# Antibody Fv variants against a GntR family regulator

The target was a DNA-binding GntR family transcriptional regulator from Micromonosporaceae.

Target sequence: MSPYSSIYERIADEMAARIASGEFAPGAKLPTRAELCAEYEVSDFVADRVFLTLKLRGLTETVPGRGVYVKKV

Starting Fv, numbered sequentially along VH and along VL: VH: QVQLVQSGAEVKKPGASVKVSCKASGYTFTSKIINWMRQAPGQGLEWMGWINPKDGSITYADKFQGRVTFTLDTSISTAYMELSRLRSDDTAVYYCARGSGPGLSGIFGYWGQGTLVTVSS VL: DVVMTQSPLSLPVTLGQPASISCRSSQSLQLFPGLNVLHWYLQKPGQSPQLLIYLNSRRFSGVPDRFSGSGSGTDFTLKISRVEAEDVGVYYCMQSLQSPFTFGQGTKLEIK

Here is the predicted structure of the unmutated complex.
């Protein structure tokens, strides 16, 4: 049991599993910040932390003016 | 309350097709991926693939590629699975299942009641 | 395809005693340290499967805390701390790290 995972780490884990399972293909656009907030019922701050976590895990890249994308492999 | 209600049992001859429906209620239909599984009598579970109602994207398991088709009717919150060129070893209970919550598409938290399809010569 | 192998296939247990079910995968299910994309289901007699544990260690809503998952990589265990009559059925592990998603062959838990 991991009693101390932050909410943004838990959501990032779930997003990572969605990418791995193929829900978001390589090169696909992830939900926008607004969509992520609505989907997970979280604040902009939490959603931004989720996207940062995914980027730091090497799963995504940000294209300025366009959004966050699953890295191509 | 999330419910997935499937169509009734079917008896088919080899070479025919079957179409199983899965009617969803208790949530926004387009917000969650629908998975299809089957279970032959006395045997384990087999994943057949999924369809995303948000954008219509589909993944079929390779074993079923070319024989299975997933479709949707979003106006009645219903997903369909059609399996063609049936063989006797397609006899199984077919299940639809929905992802467990936001982003848990490969994790099946809600299942339909199952639809028995019997293929007999 | 990732092969999921369960043991034992048949598990008779005395009421109130602990039970342990093993699941092994042919490939690592670890996506990141502490994150394994492996889930557990229970199929009670005559019913559809129901989710118990997801991402190895997370209990699904409404699942009693006597169920727990542990392990990492290729070797995973579902534990029931005290078996109750309602726990009878077939337990399946499943991976969704890569397509096609695959299930173990099942472990039938029954009261002896």
């Amino acid at each position: 049991m991991s009693p101390y995972s932050s909410i943004y780490e838990r959501i990032a884990d779930e997003m990572a599993a969605r990418i791995a399972s193929g829900e978001f293909a390589p090169g696909a656009k992830l939900p926008t910040r607004a969509e992520l907030c609505a989907e997970y019922e979280v604040s902009d701050f939490v959603a931004d932390r989720v996207f940062l976590t995914l980027k730091l895990r090497g799963l995504t890249e940000t294209v300025p003016g366009r959004g966050v994308y699953v890295k191509k492999v | 309350q999330v419910q997935l209600v499937q169509s009734g049992a079917e008896v088919k001859k080899p070479g025919a097709s079957v179409k199983v429906s899965c009617k969803a209620s208790g949530y926004t239909f387009t917000s969650k991926i629908i998975n299809w599984m089957r279970q032959a009598p006395g045997q384990g579970l087999e994943w057949m693939g999924w369809i995303n109602p948000k954008d219509g994207s589909i993944t079929y398991a390779d074993k079923f590629q070319g024989r299975v088709t997933f479709t949707l009717d979003t106006s009645i919150s219903t997903a369909y699975m059609e399996l063609s060129r049936l063989r006797s070893d397609d006899t199984a209970v077919y299940y639809c299942a929905r992802g467990s919550g936001p982003g848990l598409s490969g994790i099946f938290g809600y299942w339909g009641q199952g639809t028995l399809v019997t293929v007999s010569s | 395809d990732v092969v999921m192998t369960q043991s034992p296939l048949s598990l008779p247990v005395t009421l109130g005693q602990p039970a342990s079910i093993s699941c092994r995968s042919s490939q690592s299910l670890q996506l990141f340290p502490g994150l394994n994309v492996l889930h557990w289901y229970l199929q009670k007699p005559g019913q559809s499967p129901q989710l118990l544990i997801y991402l190895n260690s997370r209990r699904f809503s409404g699942v009693p805390d006597r169920f727990s998952g542990s392990g990492s990589g290729t070797d995973f265990t579902l534990k029931i701390s005290r078996v109750e009559a309602e726990d009878v059925g077939v337990y399946y592990c499943m991976q969704s790290l890569q397509s096609p998603f695959t299930f173990g062959q099942g472990t039938k838990l029954e009261i002896k």

Nothing was measured in a lab; every structure and outcome was a computational prediction.

## VL L35Q

Taken on its own, VL L35Q was predicted to disfavor binding strongly relative to the starting design. The leucine in CDR-L1 had rested against target D13, whereas the mutant could not be placed reliably on the target. Glutamine is similar in size but polar, so this position may need a nonpolar surface even beside an acidic residue. The edit was dropped.

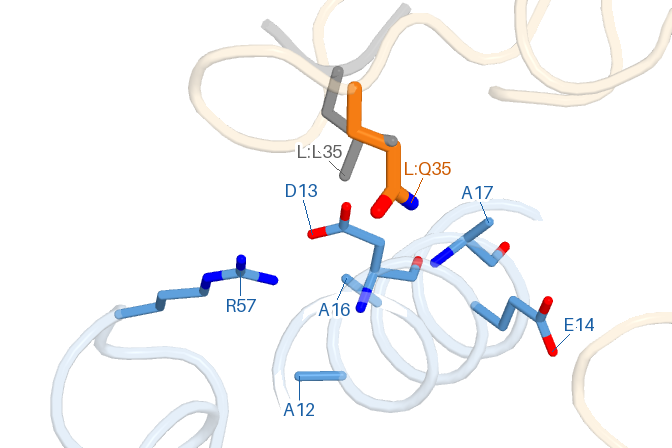
VL L35Q laid onto the earlier pose near target D13, A16 and A17, with the old side chain gray, the new one orange and target residues blue. The close-ups each come from a single predicted structure, whose polar contacts are dashed; the text counts only contacts that most of the models share.

## VH P102S and VL S96R

The mutant carrying VH P102S and VL S96R roughly matched the starting design in predicted binding. In CDR-H3, VH P102 had packed against target E39 and Y40 and made a backbone hydrogen bond to Y40; serine only grazed them. In CDR-L3, VL R96 turned a marginal contact with target S21 into packing and a hydrogen bond, and added a salt bridge to target E23.

Elsewhere, VH K32 and K54 gained salt bridges to target E39 and E35, respectively, while VL R58 lost one to target E14. Gains and losses may have cancelled, and neither edit was kept.

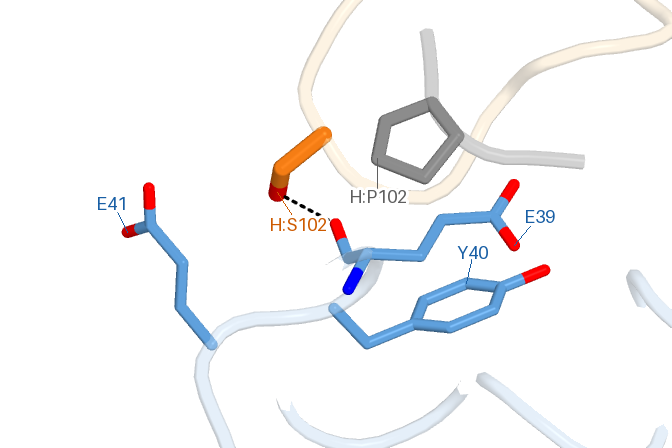
VH P102S with target E39, Y40 and E41.

## VH G103A and VL L55N

The predicted affinity of the mutant with VH G103A and VL L55N came out far behind that of the starting design. VH G103 in CDR-H3 had lightly touched target E14, R18, E39 and Y40, and VL L55 in CDR-L2 had brushed target E14 and A17. The mutant had no dependable binding mode. Such faint contacts did not explain the loss or show which edit caused it, and both were discarded.

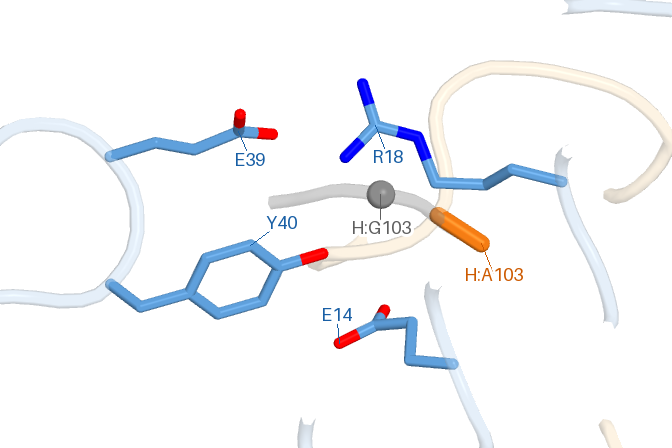
VH G103A with target E14, R18, E39 and Y40.

## VH P102G and VH L104A

As a variant of the starting design, the mutant with VH P102G and L104A was predicted to be a stronger binder. VH G102 gave up the proline's contacts with target E39 and Y40 and made a backbone hydrogen bond to target R18. VH A104 also lay against R18, whereas the leucine had contacted target E14. VL R58 gained packing against target D13 and lost its salt bridge to E14.

A more flexible, less bulky CDR-H3 may have settled more easily against target R18, although neither edit was tested alone. This mutant became the best design so far.

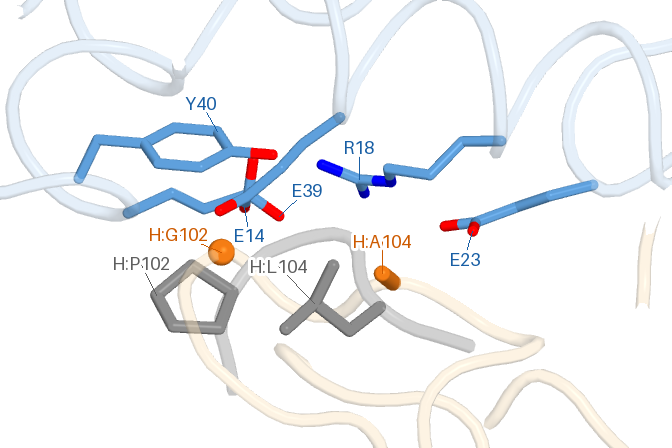
VH P102G and L104A with target E14, R18, E23, E39 and Y40.

## VL R58Y

The predicted binding outlook for VL R58Y was positive relative to the best design so far. The arginine in CDR-L2 had formed a salt bridge with target D13 and a hydrogen bond to the backbone of target R10, but its positive charge sat close to that of R10. Tyrosine preserved the packing against both helix residues and hydrogen-bonded to D13. Relief of charge repulsion probably outweighed the lost salt bridge. The edit was carried forward.

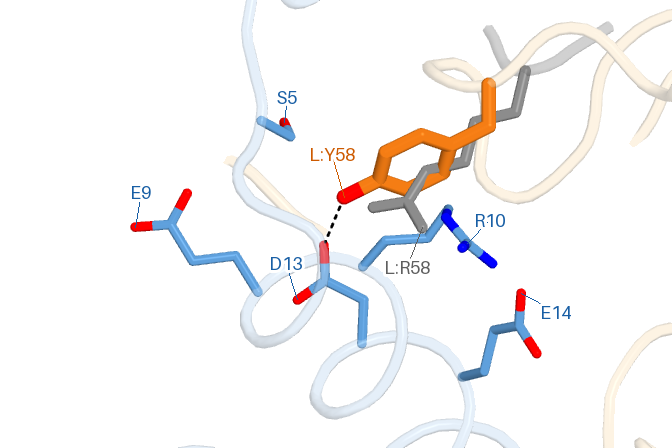
VL R58Y with target E9, R10, D13 and E14.

## VL L55N and VL S96N

Taken together, VL L55N and S96N were predicted to disfavor binding compared with the best design so far. VL L55 had by now packed against target D13 and E14, which asparagine hardly reached. At VL position 96, serine and asparagine alike only skimmed target S21. The lost leucine packing was the likelier cause, though the pairing left this unproven. Neither edit was retained.

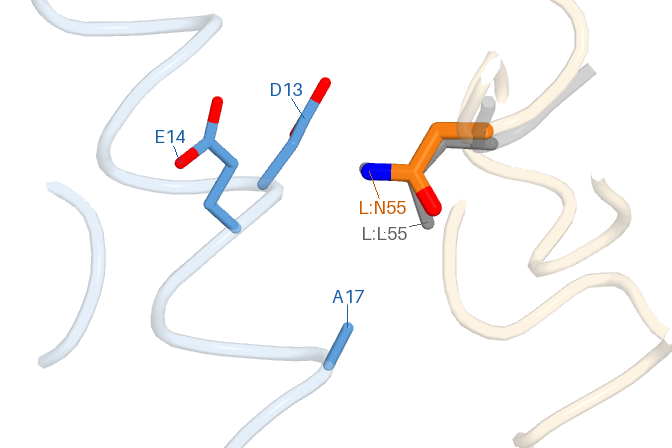
VL L55N with target D13, E14 and A17.

## VL S96V

The mutant carrying VL S96V performed about as well as the best design so far in modelled binding. Valine, like serine, made only glancing contact with target S21, and packing against target R18 passed from VH A104 to VH S105. VL position 96 seemed to contribute little, and the serine stayed.

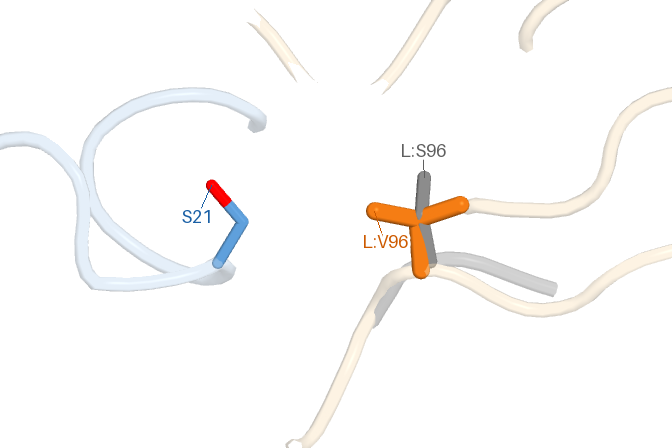
VL S96V with target S21.

## VH A104E

The computed affinity of the VH A104E mutant fell far behind that of the best design so far. Alanine had sat against target R18, but glutamate lay against target E23 and the binding pose shifted. Although an acid might be expected to pair with R18, its added bulk and the nearby negative charge of E23 probably displaced the loop. Alanine was retained.

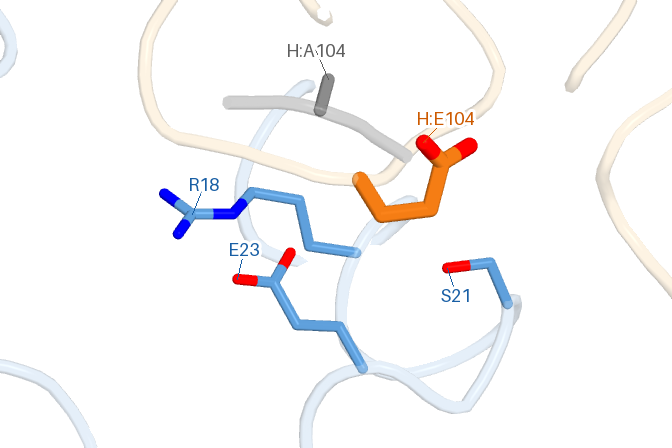
VH A104E with target R18, S21 and E23.

## VH S105R

As a variant of the best design so far, VH S105R was predicted to be a much weaker binder. This CDR-H3 serine had hydrogen-bonded to target S21 and held target E23 through packing and a backbone hydrogen bond. Arginine contacted both residues and bonded to the side chain and backbone of S21, but the backbone bond to E23 disappeared, as did the packing of VL F101 against S21. The long side chain may have crowded the spot where the target helix gives way to a loop. The edit was rejected.

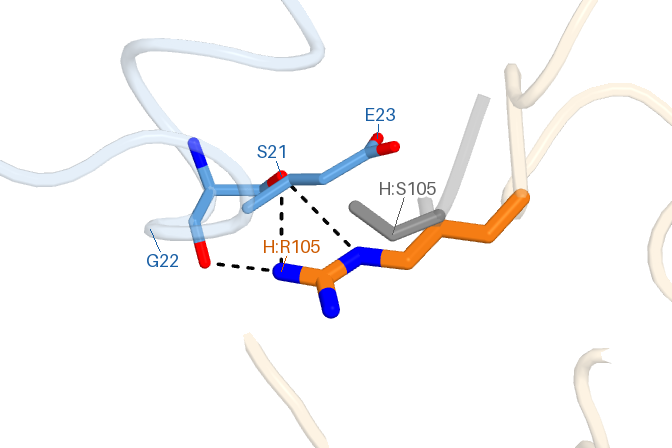
VH S105R with target S21, G22 and E23.

## VH I33L

For VH I33L, the computed binding outlook was about neutral against the best design so far. Either isomer at this CDR-H1 position rested against target E23, and VH S105 gained a hydrogen bond to that residue without evident benefit. The contact appeared indifferent to how the side chain branched, and isoleucine was kept.

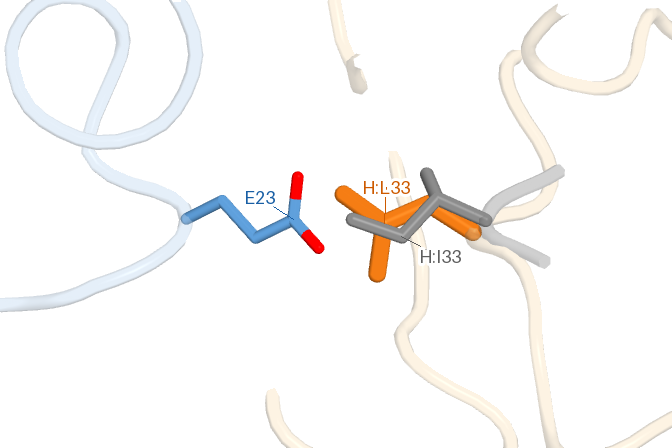
VH I33L with target E23.

## VL L35F

On its own, VL L35F was predicted to weaken binding relative to the best design so far. Phenylalanine extended the leucine's contact with target D13 to A16 and A17. However, VL L31 lost its packing against target A16 and A20, and VL F32 lost its contact with target L59. The ring seemed to gain ground at the expense of its CDR-L1 neighbors and was not kept. Together with VL L35Q, this suggested a need for a nonpolar side chain of moderate size.

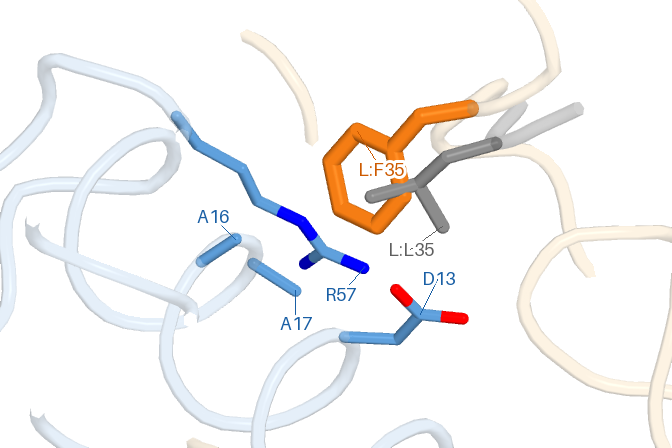
VL L35F with target D13, A16, A17 and R57.

## VH S105T

The mutant bearing VH S105T was roughly level with the best design so far in predicted binding. Threonine preserved the hydrogen bond to target S21 but not the serine's contacts with target E23. A small hydroxyl side chain thus seemed sufficient, which pointed to crowding, more than the lost E23 bond, as the problem with arginine. Serine remained in place.

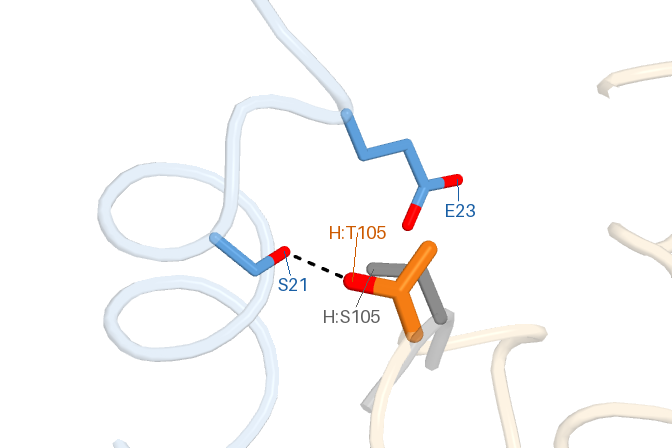
VH S105T with target S21 and E23.

## VH W50L and VL L55Y

Set against the best design so far, the modelled affinity of the mutant with VH W50L and VL L55Y came out far behind. VH W50 in CDR-H2 had lain against target E23, and VL L55 against target D13 and E14. No reliable complex was obtained for the mutant. Loss of the broad tryptophan surface, crowding by tyrosine, or both could have been responsible. Both edits were dropped.

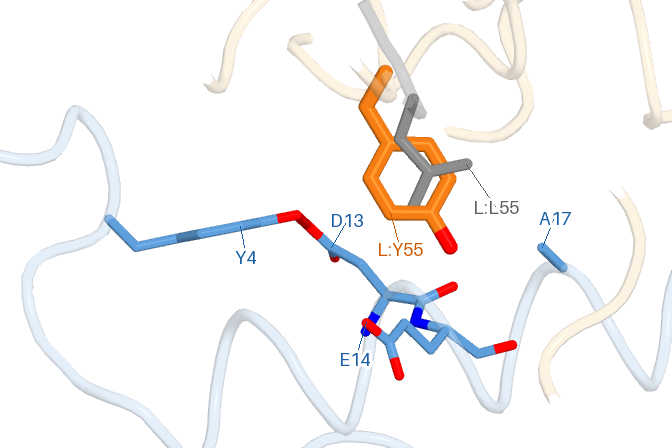
VL L55Y with target Y4, D13, E14 and A17.

## VH G103S

The VH G103S mutant was predicted to be about as effective a binder as the best design so far. Glycine had made faint contact with target R18, E23 and E39, while serine only brushed E23. The backbone hydrogen bond from VH G102 to target R18 was lost at no apparent cost. Glycine therefore did not seem essential at VH position 103 in this version of the loop, but serine offered no advantage and was not adopted.

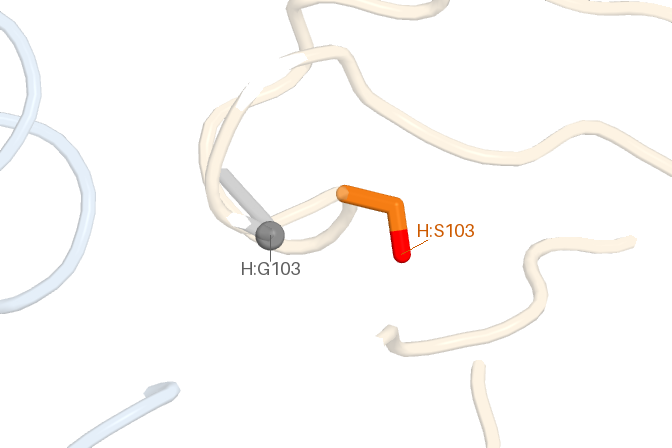
VH G103S, with the old binder laid onto the new pose and no target residue near enough to be drawn.

## VH A104D

The predicted binding outlook for VH A104D was strongly negative compared with the best design so far. Whereas alanine had nestled against target R18, the aspartate mutant could not be positioned with confidence. Both acids had now fared badly despite their different lengths, suggesting that negative charge near target E23, or the cost of burying a carboxylate, was poorly tolerated. Alanine was again retained.

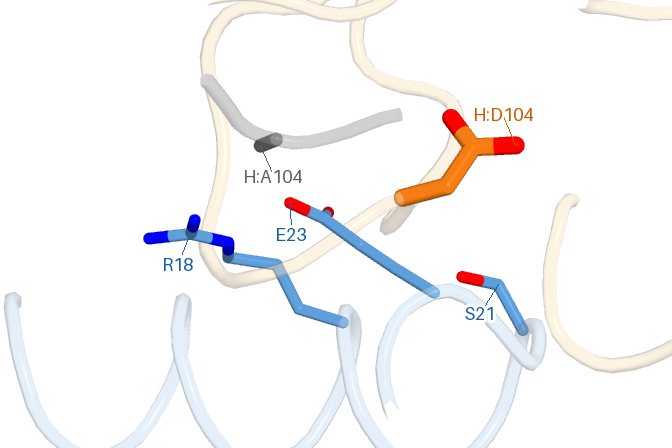
VH A104D laid onto the earlier pose near target R18, S21 and E23.

## VL F32V

Taken alone, VL F32V was predicted to favor binding over the best design so far. Valine in CDR-L1 packed against target R57 and L59, just as phenylalanine had, so the contacts did not explain the gain. A compact nonpolar side chain may simply have fitted this patch more comfortably. The edit was carried forward.

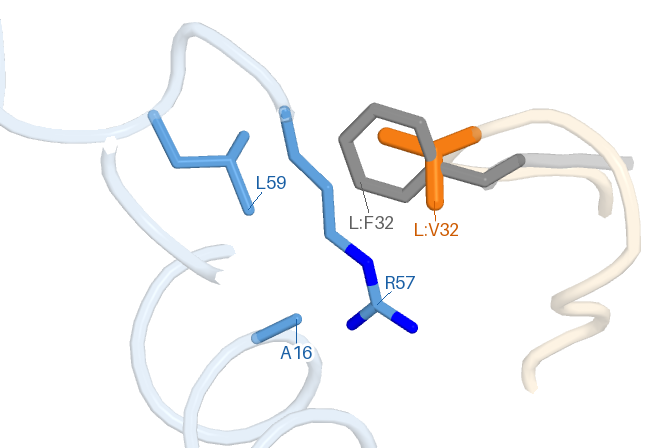
VL F32V with target A16, R57 and L59.

## VH G102W

The mutant carrying VH G102W underperformed the best design so far in computed binding. Tryptophan packed against target I7, R10, I11, E14 and Y40, but the glycine's backbone hydrogen bond to target R18 was lost, along with that from VH S105 to target E23. Each bond had been lost separately without penalty in earlier mutants, so their joint loss, or a wider distortion of CDR-H3 by the ring, may have been responsible. Glycine was kept.

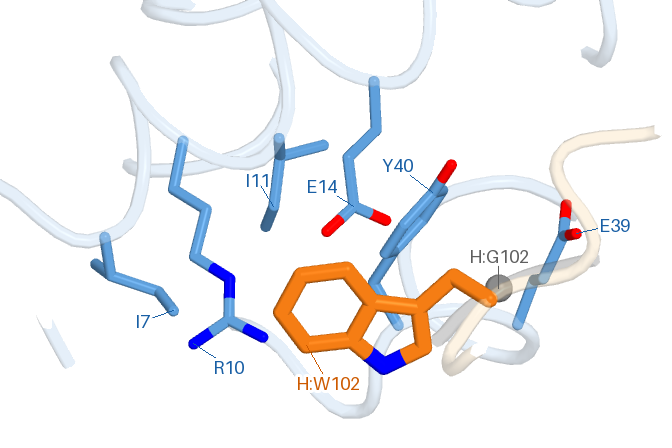
VH G102W with target I7, R10, I11, E14 and Y40.

## The design with VH P102G, VH L104A, VL F32V and VL R58Y

The best design overall combined these four edits. It was predicted to bind far better than the starting design, and its interface was modelled with moderate confidence.

Final sequence: VH: QVQLVQSGAEVKKPGASVKVSCKASGYTFTSKIINWMRQAPGQGLEWMGWINPKDGSITYADKFQGRVTFTLDTSISTAYMELSRLRSDDTAVYYCARGSGGGASGIFGYWGQGTLVTVSS VL: DVVMTQSPLSLPVTLGQPASISCRSSQSLQLVPGLNVLHWYLQKPGQSPQLLIYLNSYRFSGVPDRFSGSGSGTDFTLKISRVEAEDVGVYYCMQSLQSPFTFGQGTKLEIK

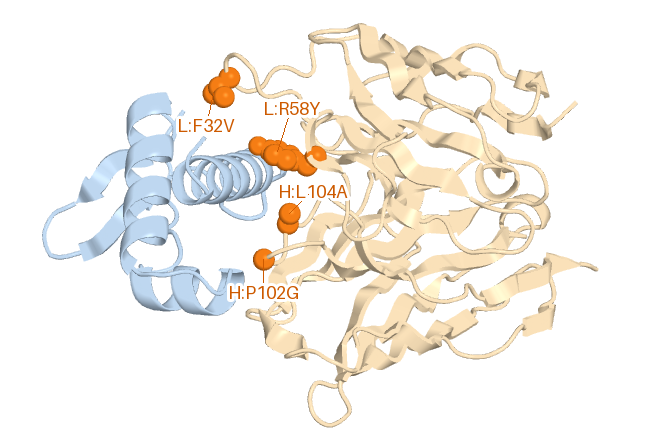
The whole final complex, with the target pale blue, the binder pale orange and side chains that differ from the start as orange spheres.

## What the predictions favored

Around target R18, S21 and E23, the predictions favored small CDR-H3 residues: glycine at VH 102 together with alanine at VH 104 against R18, and serine or threonine at VH 105 to hydrogen-bond with S21. Nonpolar side chains completed this region, with isoleucine or leucine at VH 33 against target E23, VH W50 against target G22 and E23, and VL F101 against target S21. VH W50 was changed only in a pair, and VL F101 was never varied.

Along the target helix from R10 to A20, the predictions favored uncharged tyrosine at VL 58, leucine at VL 35 and probably leucine at VL 55. VL L31 packed against target A16 and A20, and the framework residue VL Y54 hydrogen-bonded to target E14, though neither was tested. Against target R57 and L59, valine was preferred to phenylalanine at VL 32.

The predictions argued against acids at VH 104, positive charge at VL 58, polar glutamine at VL 35, and bulky side chains at VH 102, VH 105 or VL 35. Those bulky residues each made new contacts, yet cost their neighbors existing ones and lowered predicted binding.